# Editing a minibinder against a DUF4263 protein

The target is a DUF4263 domain-containing protein from Streptomycetaceae.

Target sequence: MTHELTEACESEILAASLRTYLSGTGFSFTGLTGKEATRSITRAVIHWVGASQWRCRTEAQMRYIDPPRLKSGGCIAYWEPSWAAYLDLRVIRKDGPPIAVEIDRTDESTAVEKLRDEALRGRPALWIRWHGALRAELPAGVARLHLPTRSSKSPLRYSLAPMVGTEAIALGPAITSEARMEALHRDQRRIADEKRAAGRPPEPGPIRC

Starting binder: MNFIEALKALIELVLARSKDGKSVRRLAEDARRAVDQASSGSSKSSGSFSDAKLRRLFGRLQNAVLSAARRRRR

Computed backbone of the complex, before any changes:
């Protein structure tokens, strides 16, 4: 059973487009260190952004919606920045919201949290993983692109394995359910409404701690 | 990196995942004809035609799919 491509969410379509771009251009590397592999993958993503006639920024600042490490009942105003974080890439488009991109060798819990928060803001979110075990489930609105690698030891080096299969086949079984997308859209509206309410000037009142 | 092969790959993705009569499918069919015509021409296409026009086709096709998905998923 093959799903219509326009039935996928934007993040899933973008992941499929990027995968077809990388395989179609013959993207490959052999015998690189982890740092070199990450740089090679990042450059290839930037080339895809340029081919799409979009722009990007590296190390783009974003904010958590609910910072997991800051617990305060006291003096922090709720629109005061309490936690800043950075995306590996932000893609800027004329014809749609910005795209959040994280590129990680292995599972990174903070990357998933950043991408979830970007998806909650209505932004497509891509997690590019290229080594190690994959997380079984991702937040709605976050799509994973897995670049298969092989490693050798002594010294530790990585090579891109062949990307087998077409994107048409790989996309079908991973499409996010309508129920999960509806829940995401409800949460997006709630967060947007909370942000508008928080933007109103505060009334003068008791001293906040 | 071979950009025309990347464009062909995107075209094949859209054709494999679009129903007959959809506008994104027709755009992909038009793009395939343009790519086939440029590849089979006896004169070697200028670099300008190959790069700029191929990039516009890639962007147009990708944006058409994304725009349709946004309208459906609002």
């Amino acid at each position: 059973m093959t799903h219509e491509l326009t039935e996928a969410c934007e993040s899933e379509i973008l992941a499929a487009s990027l995968r077809t771009y990388l395989s179609g251009t013959g993207f490959s590397f052999t015998g690189l260190t982890g740092k070199e592999a990450t740089r090679s993958i990042t450059r290839a993503v930037i080339h895809w952004v340029g081919a799409s006639q979009w722009r990007c920024r590296t190390e783009a600042q974003m904010r958590y919606i609910d910072p997991p490490r800051l617990k305060s009942g006291g003096c922090i105003a709720y629109w005061e920045p309490s936690w800043a974080a950075y995306l590996d890439l932000r893609v800027i488009r004329k014809d749609g919201p910005p795209i959040a991109v994280e590129i990680d060798r292995t599972d990174e819990s903070t990357a998933v949290e950043k991408l979830r928060d970007e998806a909650l803001r209505g932004r497509p979110a891509l997690w590019i993983r290229w080594h190690g075990a994959l997380r079984a489930e991702l937040p709605a609105g976050v799509a994973r692109l897995h670049l298969p690698t092989r490693s050798s030891k002594s010294p530790l080096r990585y090579s891109l394995a062949p990307m087998v299969g077409t994107e048409a086949i790989a996309l079908g079984p991973a499409i996010t359910s309508e129920a999960r997308m509806e829940a995401l859209h409800r949460d997006q509206r709630r967060i947007a409404d909370e942000k508008r309410a928080a933007g109103r000037p505060p009334e003068p009142g008791p001293i906040r701690c | 990196m071979n950009f025309i092969e990347a464009l062909k790959a995107l075209i094949e993705l859209v054709l494999a995942r679009s129903k007959d009569g959809k506008s994104v499918r027709r755009l992909a069919e038009d793009a395939r004809r343009a790519v086939d015509q440029a590849s089979s021409g006896s004169s070697k296409s200028s670099g300008s035609f190959s790069d700029a026009k191929l990039r516009r086709l890639f962007g147009r096709l990708q944006n058409a799919v994304l725009s349709a998905a946004r309208r459906r998923r609002r």

Every structure and binding outcome here comes from prediction, and none has been measured.

## K19L+F58I

With K19L+F58I, binding is expected to fall sharply relative to the parent, meaning the best binder so far, here the starting one. The binder's loop residue K19 lies against target E4 and hydrogen-bonds to it through the backbone, while L19 keeps no lasting contact. In helix 3, F58 rests on target Y21, A51 and S52, but I58 meets T20 instead as the binder shifts. Isoleucine may be a poor substitute for a broad ring, though either edit could be responsible.

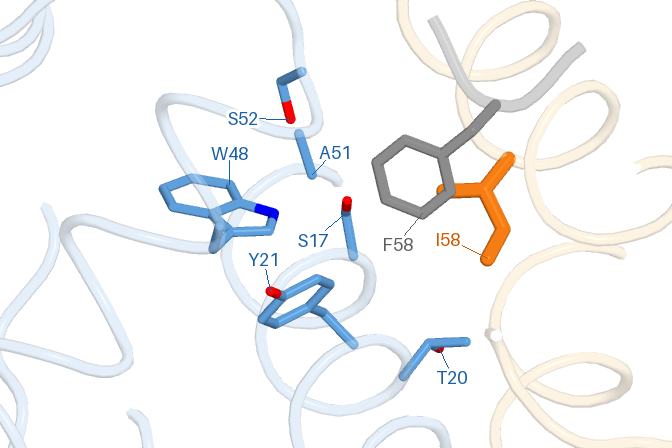
F58I near target T20, Y21, A51 and S52, with the old side chain gray, the new one orange and target residues blue. In every panel, a dashed line is a polar contact in that particular model; the text counts only contacts that most of the models share.

## F3M+R17N

The binder is changed by F3M+R17N, and predicted binding strengthens. Both edits lie in helix 1. M3 keeps the phenylalanine's contact with target A51 but leaves Y21. N17 gives up the arginine's contacts with target T2 and H3, preserves the backbone pairing with L5, and adds a hydrogen bond to the backbone of I169, which binder L13 now also touches. The short amide may suit this exposed backbone, but its contribution is not isolated. This mutant becomes the parent.

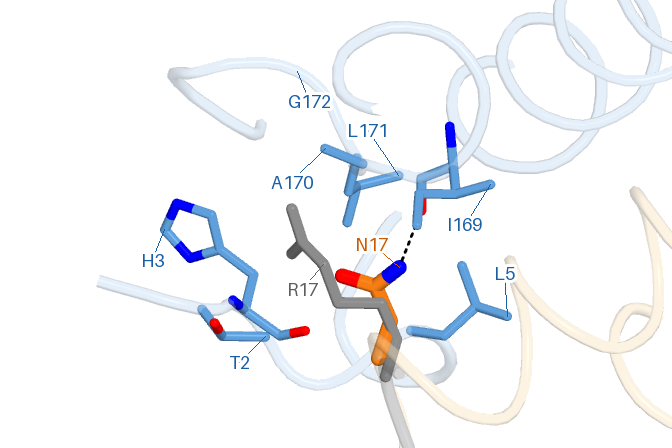
R17N near target T2, H3, L5 and I169.

## K19P+G59I

Predicted binding with K19P+G59I worsens greatly. Proline in the binder's loop loses the backbone hydrogen bond to target E4. In helix 3, G59 only grazes target S52, whereas I59 presses against A51 and S52. The binder shifts, and its M3 and A6 leave target A51 and Y21. Proline may constrain the loop unfavorably, or isoleucine may crowd a close approach between helices.

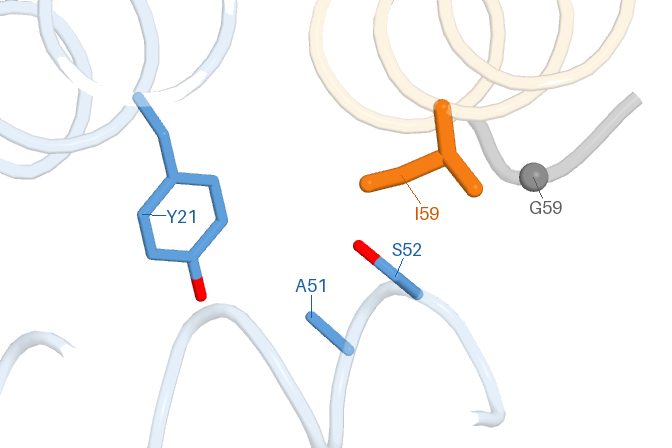
G59I beside target Y21, A51 and S52.

## A9V+L10F

Once A9V+L10F is introduced, binding is expected to increase over the parent. In helix 1, V9 keeps alanine's contact with target T20 and extends to G24. F10 settles against target S17, which leucine only brushed. Binder E5 and A6 also reach target G24, and R55 reaches A51. Small target side chains leave room nearby, so the added nonpolar bulk plausibly improves the fit. Both edits are carried forward in the new parent.

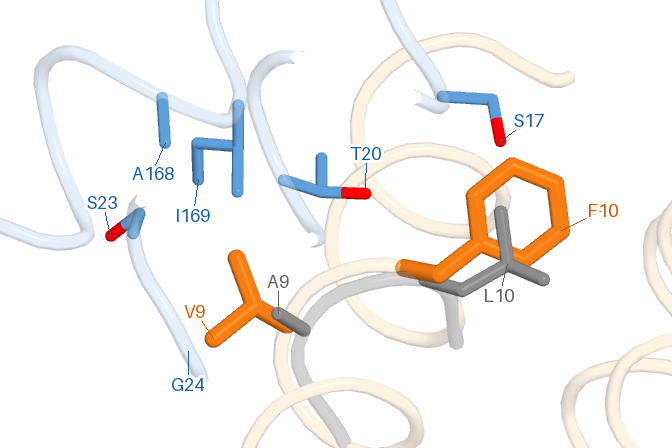
A9V+L10F near target S17, T20 and G24.

## G21M+S67R

The next change is G21M+S67R, and a large impairment of binding is predicted. Binder position 21, in a loop, stays clear of the target as either residue. R67 in helix 3 makes a salt bridge to target D95 where serine had no stable partner, yet binder L13 and N17 lose target I169. The loop may need glycine's flexibility. A new salt bridge does not guarantee a better design.

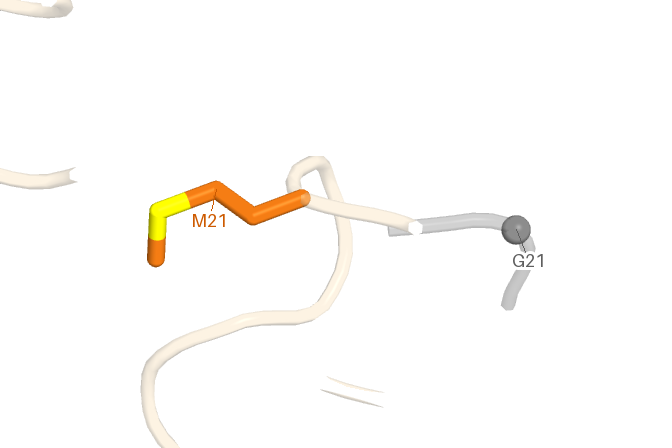
G21M, with the old binder laid onto the new pose and no target residue close enough to draw.

## E12Q+K19Q

Binding with E12Q+K19Q is predicted to be much weaker. E12 in helix 1 only skims target I169, and Q12 loses even that. Q19 retains just a faint contact with target E4, without the backbone hydrogen bond. This is the third replacement of binder K19 to lose that bond and fare badly. Lysine's positive charge may help hold the loop by the acidic E4, although each replacement comes with another edit.

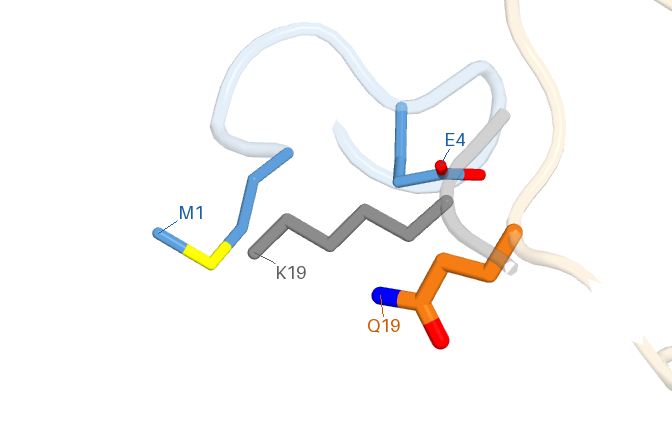
K19Q near target M1 and E4.

## D20E+Q62L

With D20E+Q62L, binding is expected to drop far below the parent's. Neither acid at binder loop position 20 engages the target here. Q62 in helix 3 hydrogen-bonds to target S17 and S52 while resting on W54. Leucine touches S17, W48 and W54 but cannot make those bonds. Leaving the two serine hydroxyls without their partner is a plausible cost, which new hydrogen bonds from binder N63 do not appear to offset.

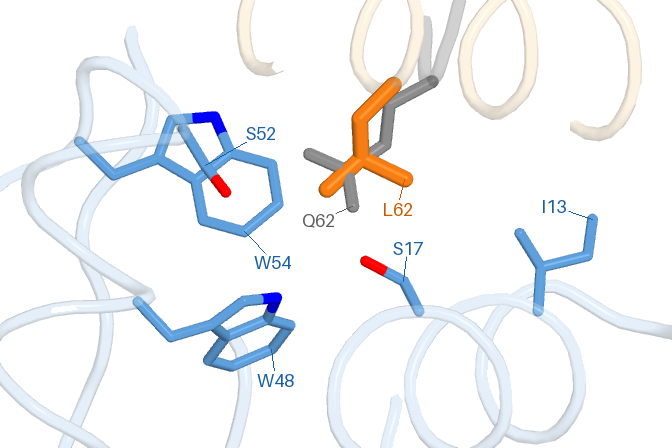
Q62L among target S17, W48, S52 and W54.

## V9R+N17R

The binder takes V9R+N17R, with no net effect on predicted binding. R9 keeps valine's contact with target G24 and trades T20 for a hydrogen bond to S23. R17 exchanges asparagine's bond to target I169 for one to T2, and the backbone pairing with L5 survives. Both positions seem to tolerate a long, charged side chain, though a gain at one could mask a loss at the other. The parent is kept.

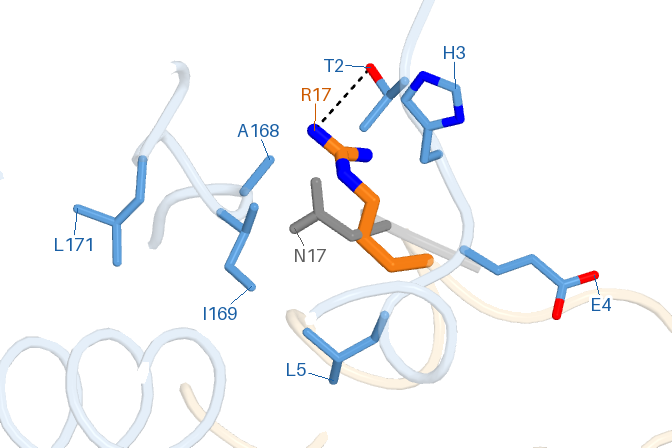
N17R near target T2, L5, A168 and I169.

## D20E+R60E

Modelled binding with D20E+R60E worsens markedly. This time the lengthened loop residue E20 reaches target T6, while position 60 in helix 3 has no lasting target contact with either charge. Binder N17 loses its backbone pairing with target L5, and L13 leaves A16 and T20. Both mutants containing D20E fare poorly, which suggests that aspartate helps shape the loop, but neither tests it alone.

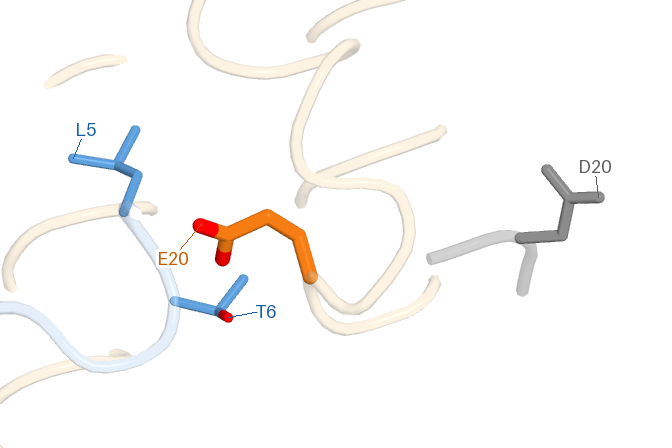
D20E near target L5 and T6, with the old binder laid onto the new pose.

## N2K+R72Q

Once N2K+R72Q is made, binding is expected to decrease relative to the parent. Binder position 2 only grazes target G24 and T25 as either residue. Near the end of helix 3, R72 lies against target E7 and forms a salt bridge with E178, and Q72 replaces these with a hydrogen bond to T6. Removing a positive charge from between acidic residues is the likelier cause.

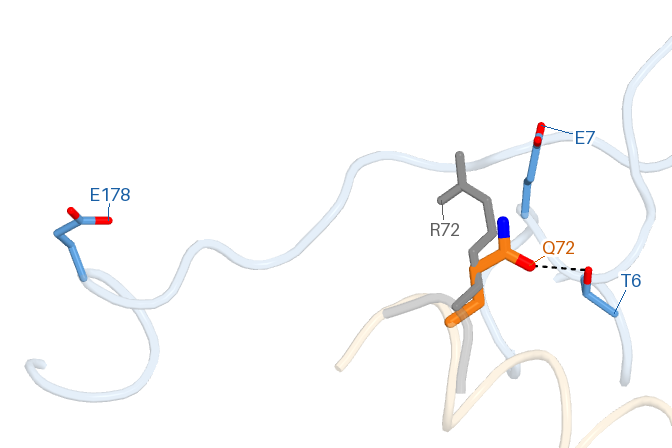
R72Q near target T6, E7 and E178.

## A6L+R72W

The binder is changed by A6L+R72W, and predicted binding suffers severely. The mutant cannot be placed reliably on the target, so its contacts are unknown. In the parent, A6 of helix 1 nestles against target Y21 and G24, where leucine may not fit. Tryptophan also removes the charge that pairs binder R72 with target E178.

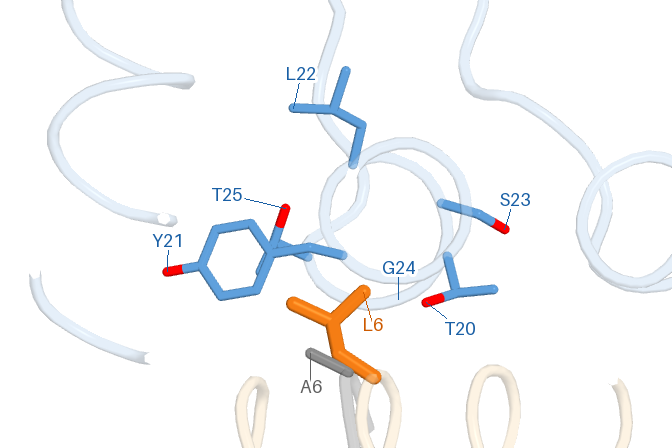
A6L near target Y21 and G24, with the variant laid onto the earlier design's pose.

## F58Q+L66I

Predicted binding with F58Q+L66I declines steeply, and again no trustworthy arrangement emerges. In the parent's helix 3, F58 covers target W48, A51 and S52, and L66 sits among E10, I13, L14 and W54. Glutamine puts a polar group on a largely nonpolar patch, while isoleucine branches closer to the backbone than leucine does. Either could spoil the fit.

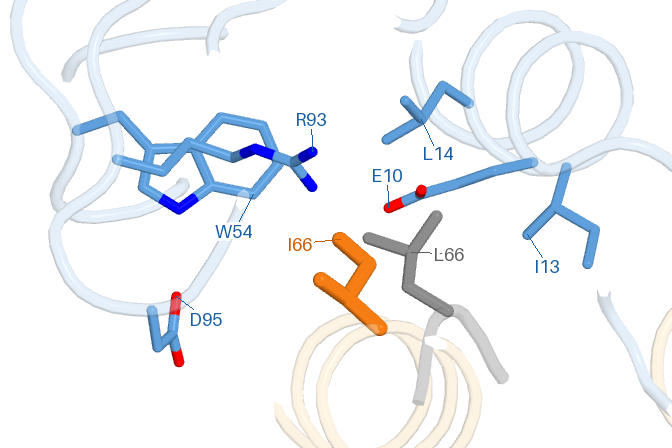
L66I near target E10, I13, L14 and W54.

## F10A+R55D

With F10A+R55D, binding is expected to fall well short of the parent's. A10 loses the phenylalanine's contact with target S17. In helix 3, D55 keeps arginine's contact with target A51 and adds a hydrogen bond to Y21. The binder nevertheless shifts, and its A6 and L13 leave target Y21 and A16. Removing the ring may leave helix 1 poorly supported, though the charge reversal could also matter.

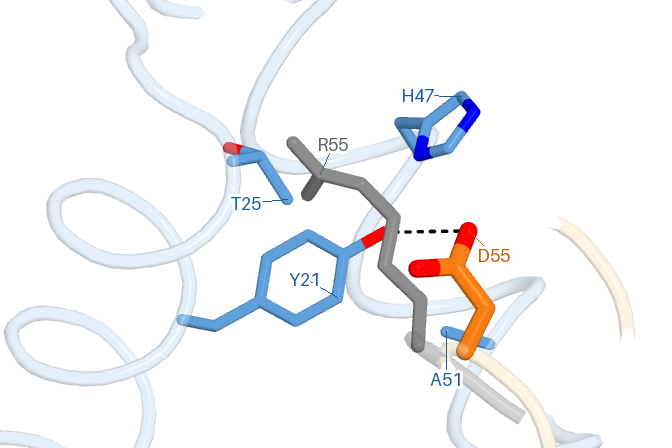
R55D near target Y21 and A51, with the old binder laid onto the new pose.

## L13I+L66R

The next change is L13I+L66R, and a major loss of binding is predicted. In the parent, L13 of helix 1 spans target A16, T20 and I169, and L66 lies against I13, L14 and W54. The mutant adopts a different pose in which neither new residue holds a contact. Although target E10 is near position 66, arginine probably suits the otherwise hydrophobic site poorly. The subtler L13I cannot be judged separately.

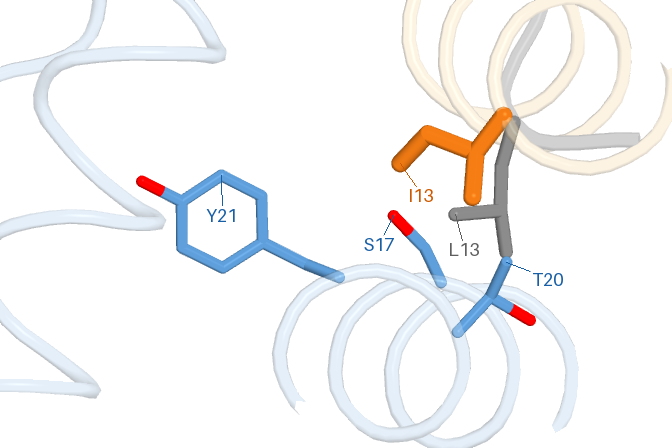
L13I near target S17, T20 and Y21, with the old binder laid onto the new pose.

## A69I+R74S

Binding with A69I+R74S is predicted to worsen considerably. A69 in helix 3 sits snugly on target T6, but I69 only brushes L5, T6 and A8. The binder shifts, disturbing even the distant contacts of helix 1. Its last residue, 74, has no stable target partner in either form, so excess bulk at 69 is the more natural explanation.

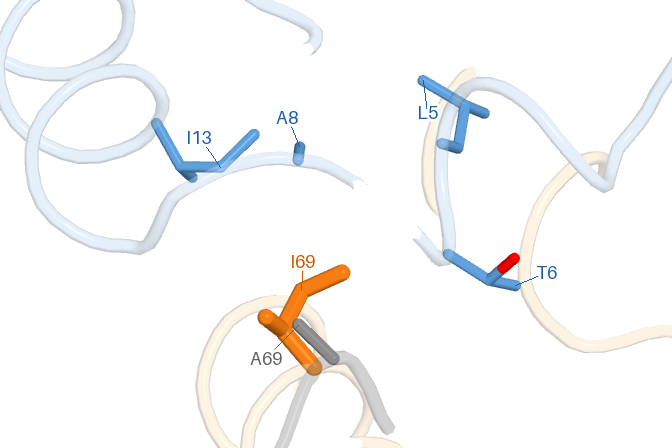
A69I near target L5, T6 and A8.

## F10L+V14I

Once F10L+V14I is introduced, binding is expected to decrease greatly relative to the parent. In helix 1, F10 touches target S17 and V14 touches L5. Both contacts vanish as the binder shifts. The result fits a preference for the ring at 10, but an earlier parent also has leucine there, so the extra carbon at 14 may share the blame.

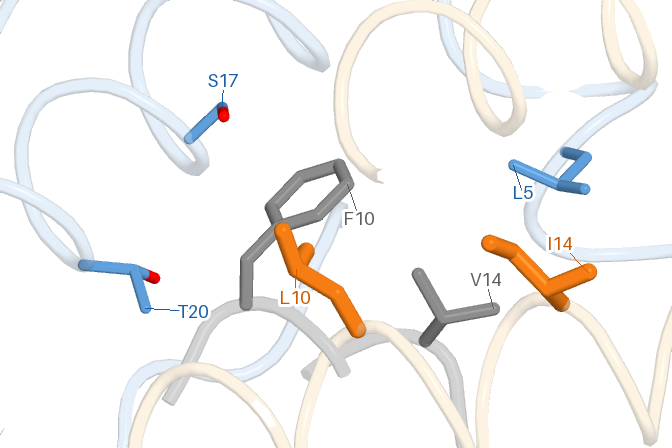
F10L+V14I near target L5, S17 and T20.

## E12Y+R55Y

The binder takes E12Y+R55Y, and predicted binding is heavily impaired. Y12 loses glutamate's slight contact with target I169, and Y55 gives up arginine's contact with A51 for a glancing one with Y21. Binder V14 and N17 also lose contacts with target L5. The small changes at the edited positions do not readily explain so large a decline.

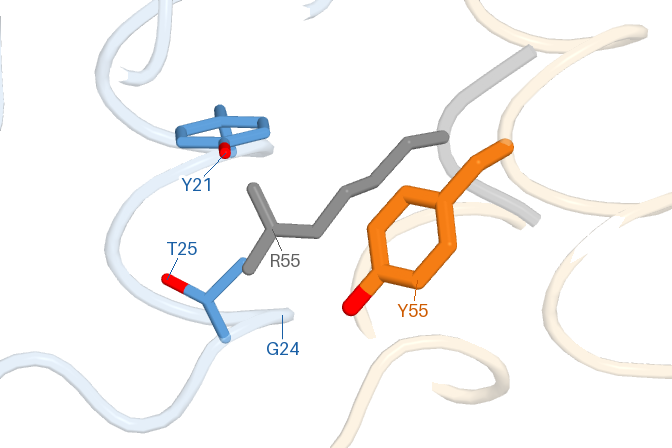
R55Y near target Y21, G24 and T25, with the old binder laid onto the new pose.

## The resulting design

The best design carries F3M+A9V+L10F+R17N. It is predicted to bind far better than the starting binder, and its interface is modelled with confidence.

Final binder: MNMIEALKVFIELVLANSKDGKSVRRLAEDARRAVDQASSGSSKSSGSFSDAKLRRLFGRLQNAVLSAARRRRR

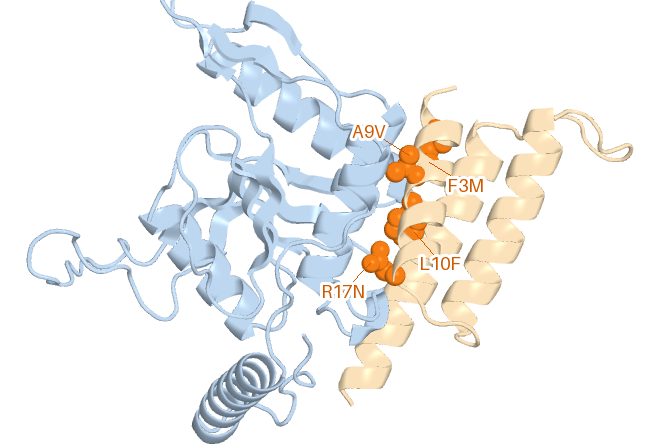
The final complex, with the target pale blue, the binder pale orange and the side chains that differ from the start as orange spheres.

## What this target wants

Because the edits come in pairs, preferences at single positions remain inferences. Along binder helix 1, the predictions favor nonpolar side chains facing the target helix from A16 to G24: a small A6, an aromatic F10 and leucine at 13. Valine serves at 9, though arginine is tolerated alongside R17. At 17, both asparagine and arginine can keep the backbone pairing with target L5, and lysine is favored at 19 beside target E4.

On binder helix 3, they favor a ring at 58 against target W48 and A51, a hydrogen-bonding Q62 between target S17 and S52, leucine at 66 on target I13, L14 and W54, and positive R72 near target E7 and E178. The favored designs also retain the salt bridge from binder R70 to target E10.

The predictions disfavor added bulk at binder positions 6, 59 and 69, and polar replacements at 58 and 66. They also counsel caution in the loop from 19 to 21, where every mutant tried has much weaker predicted binding, even when the original residue does not touch the target.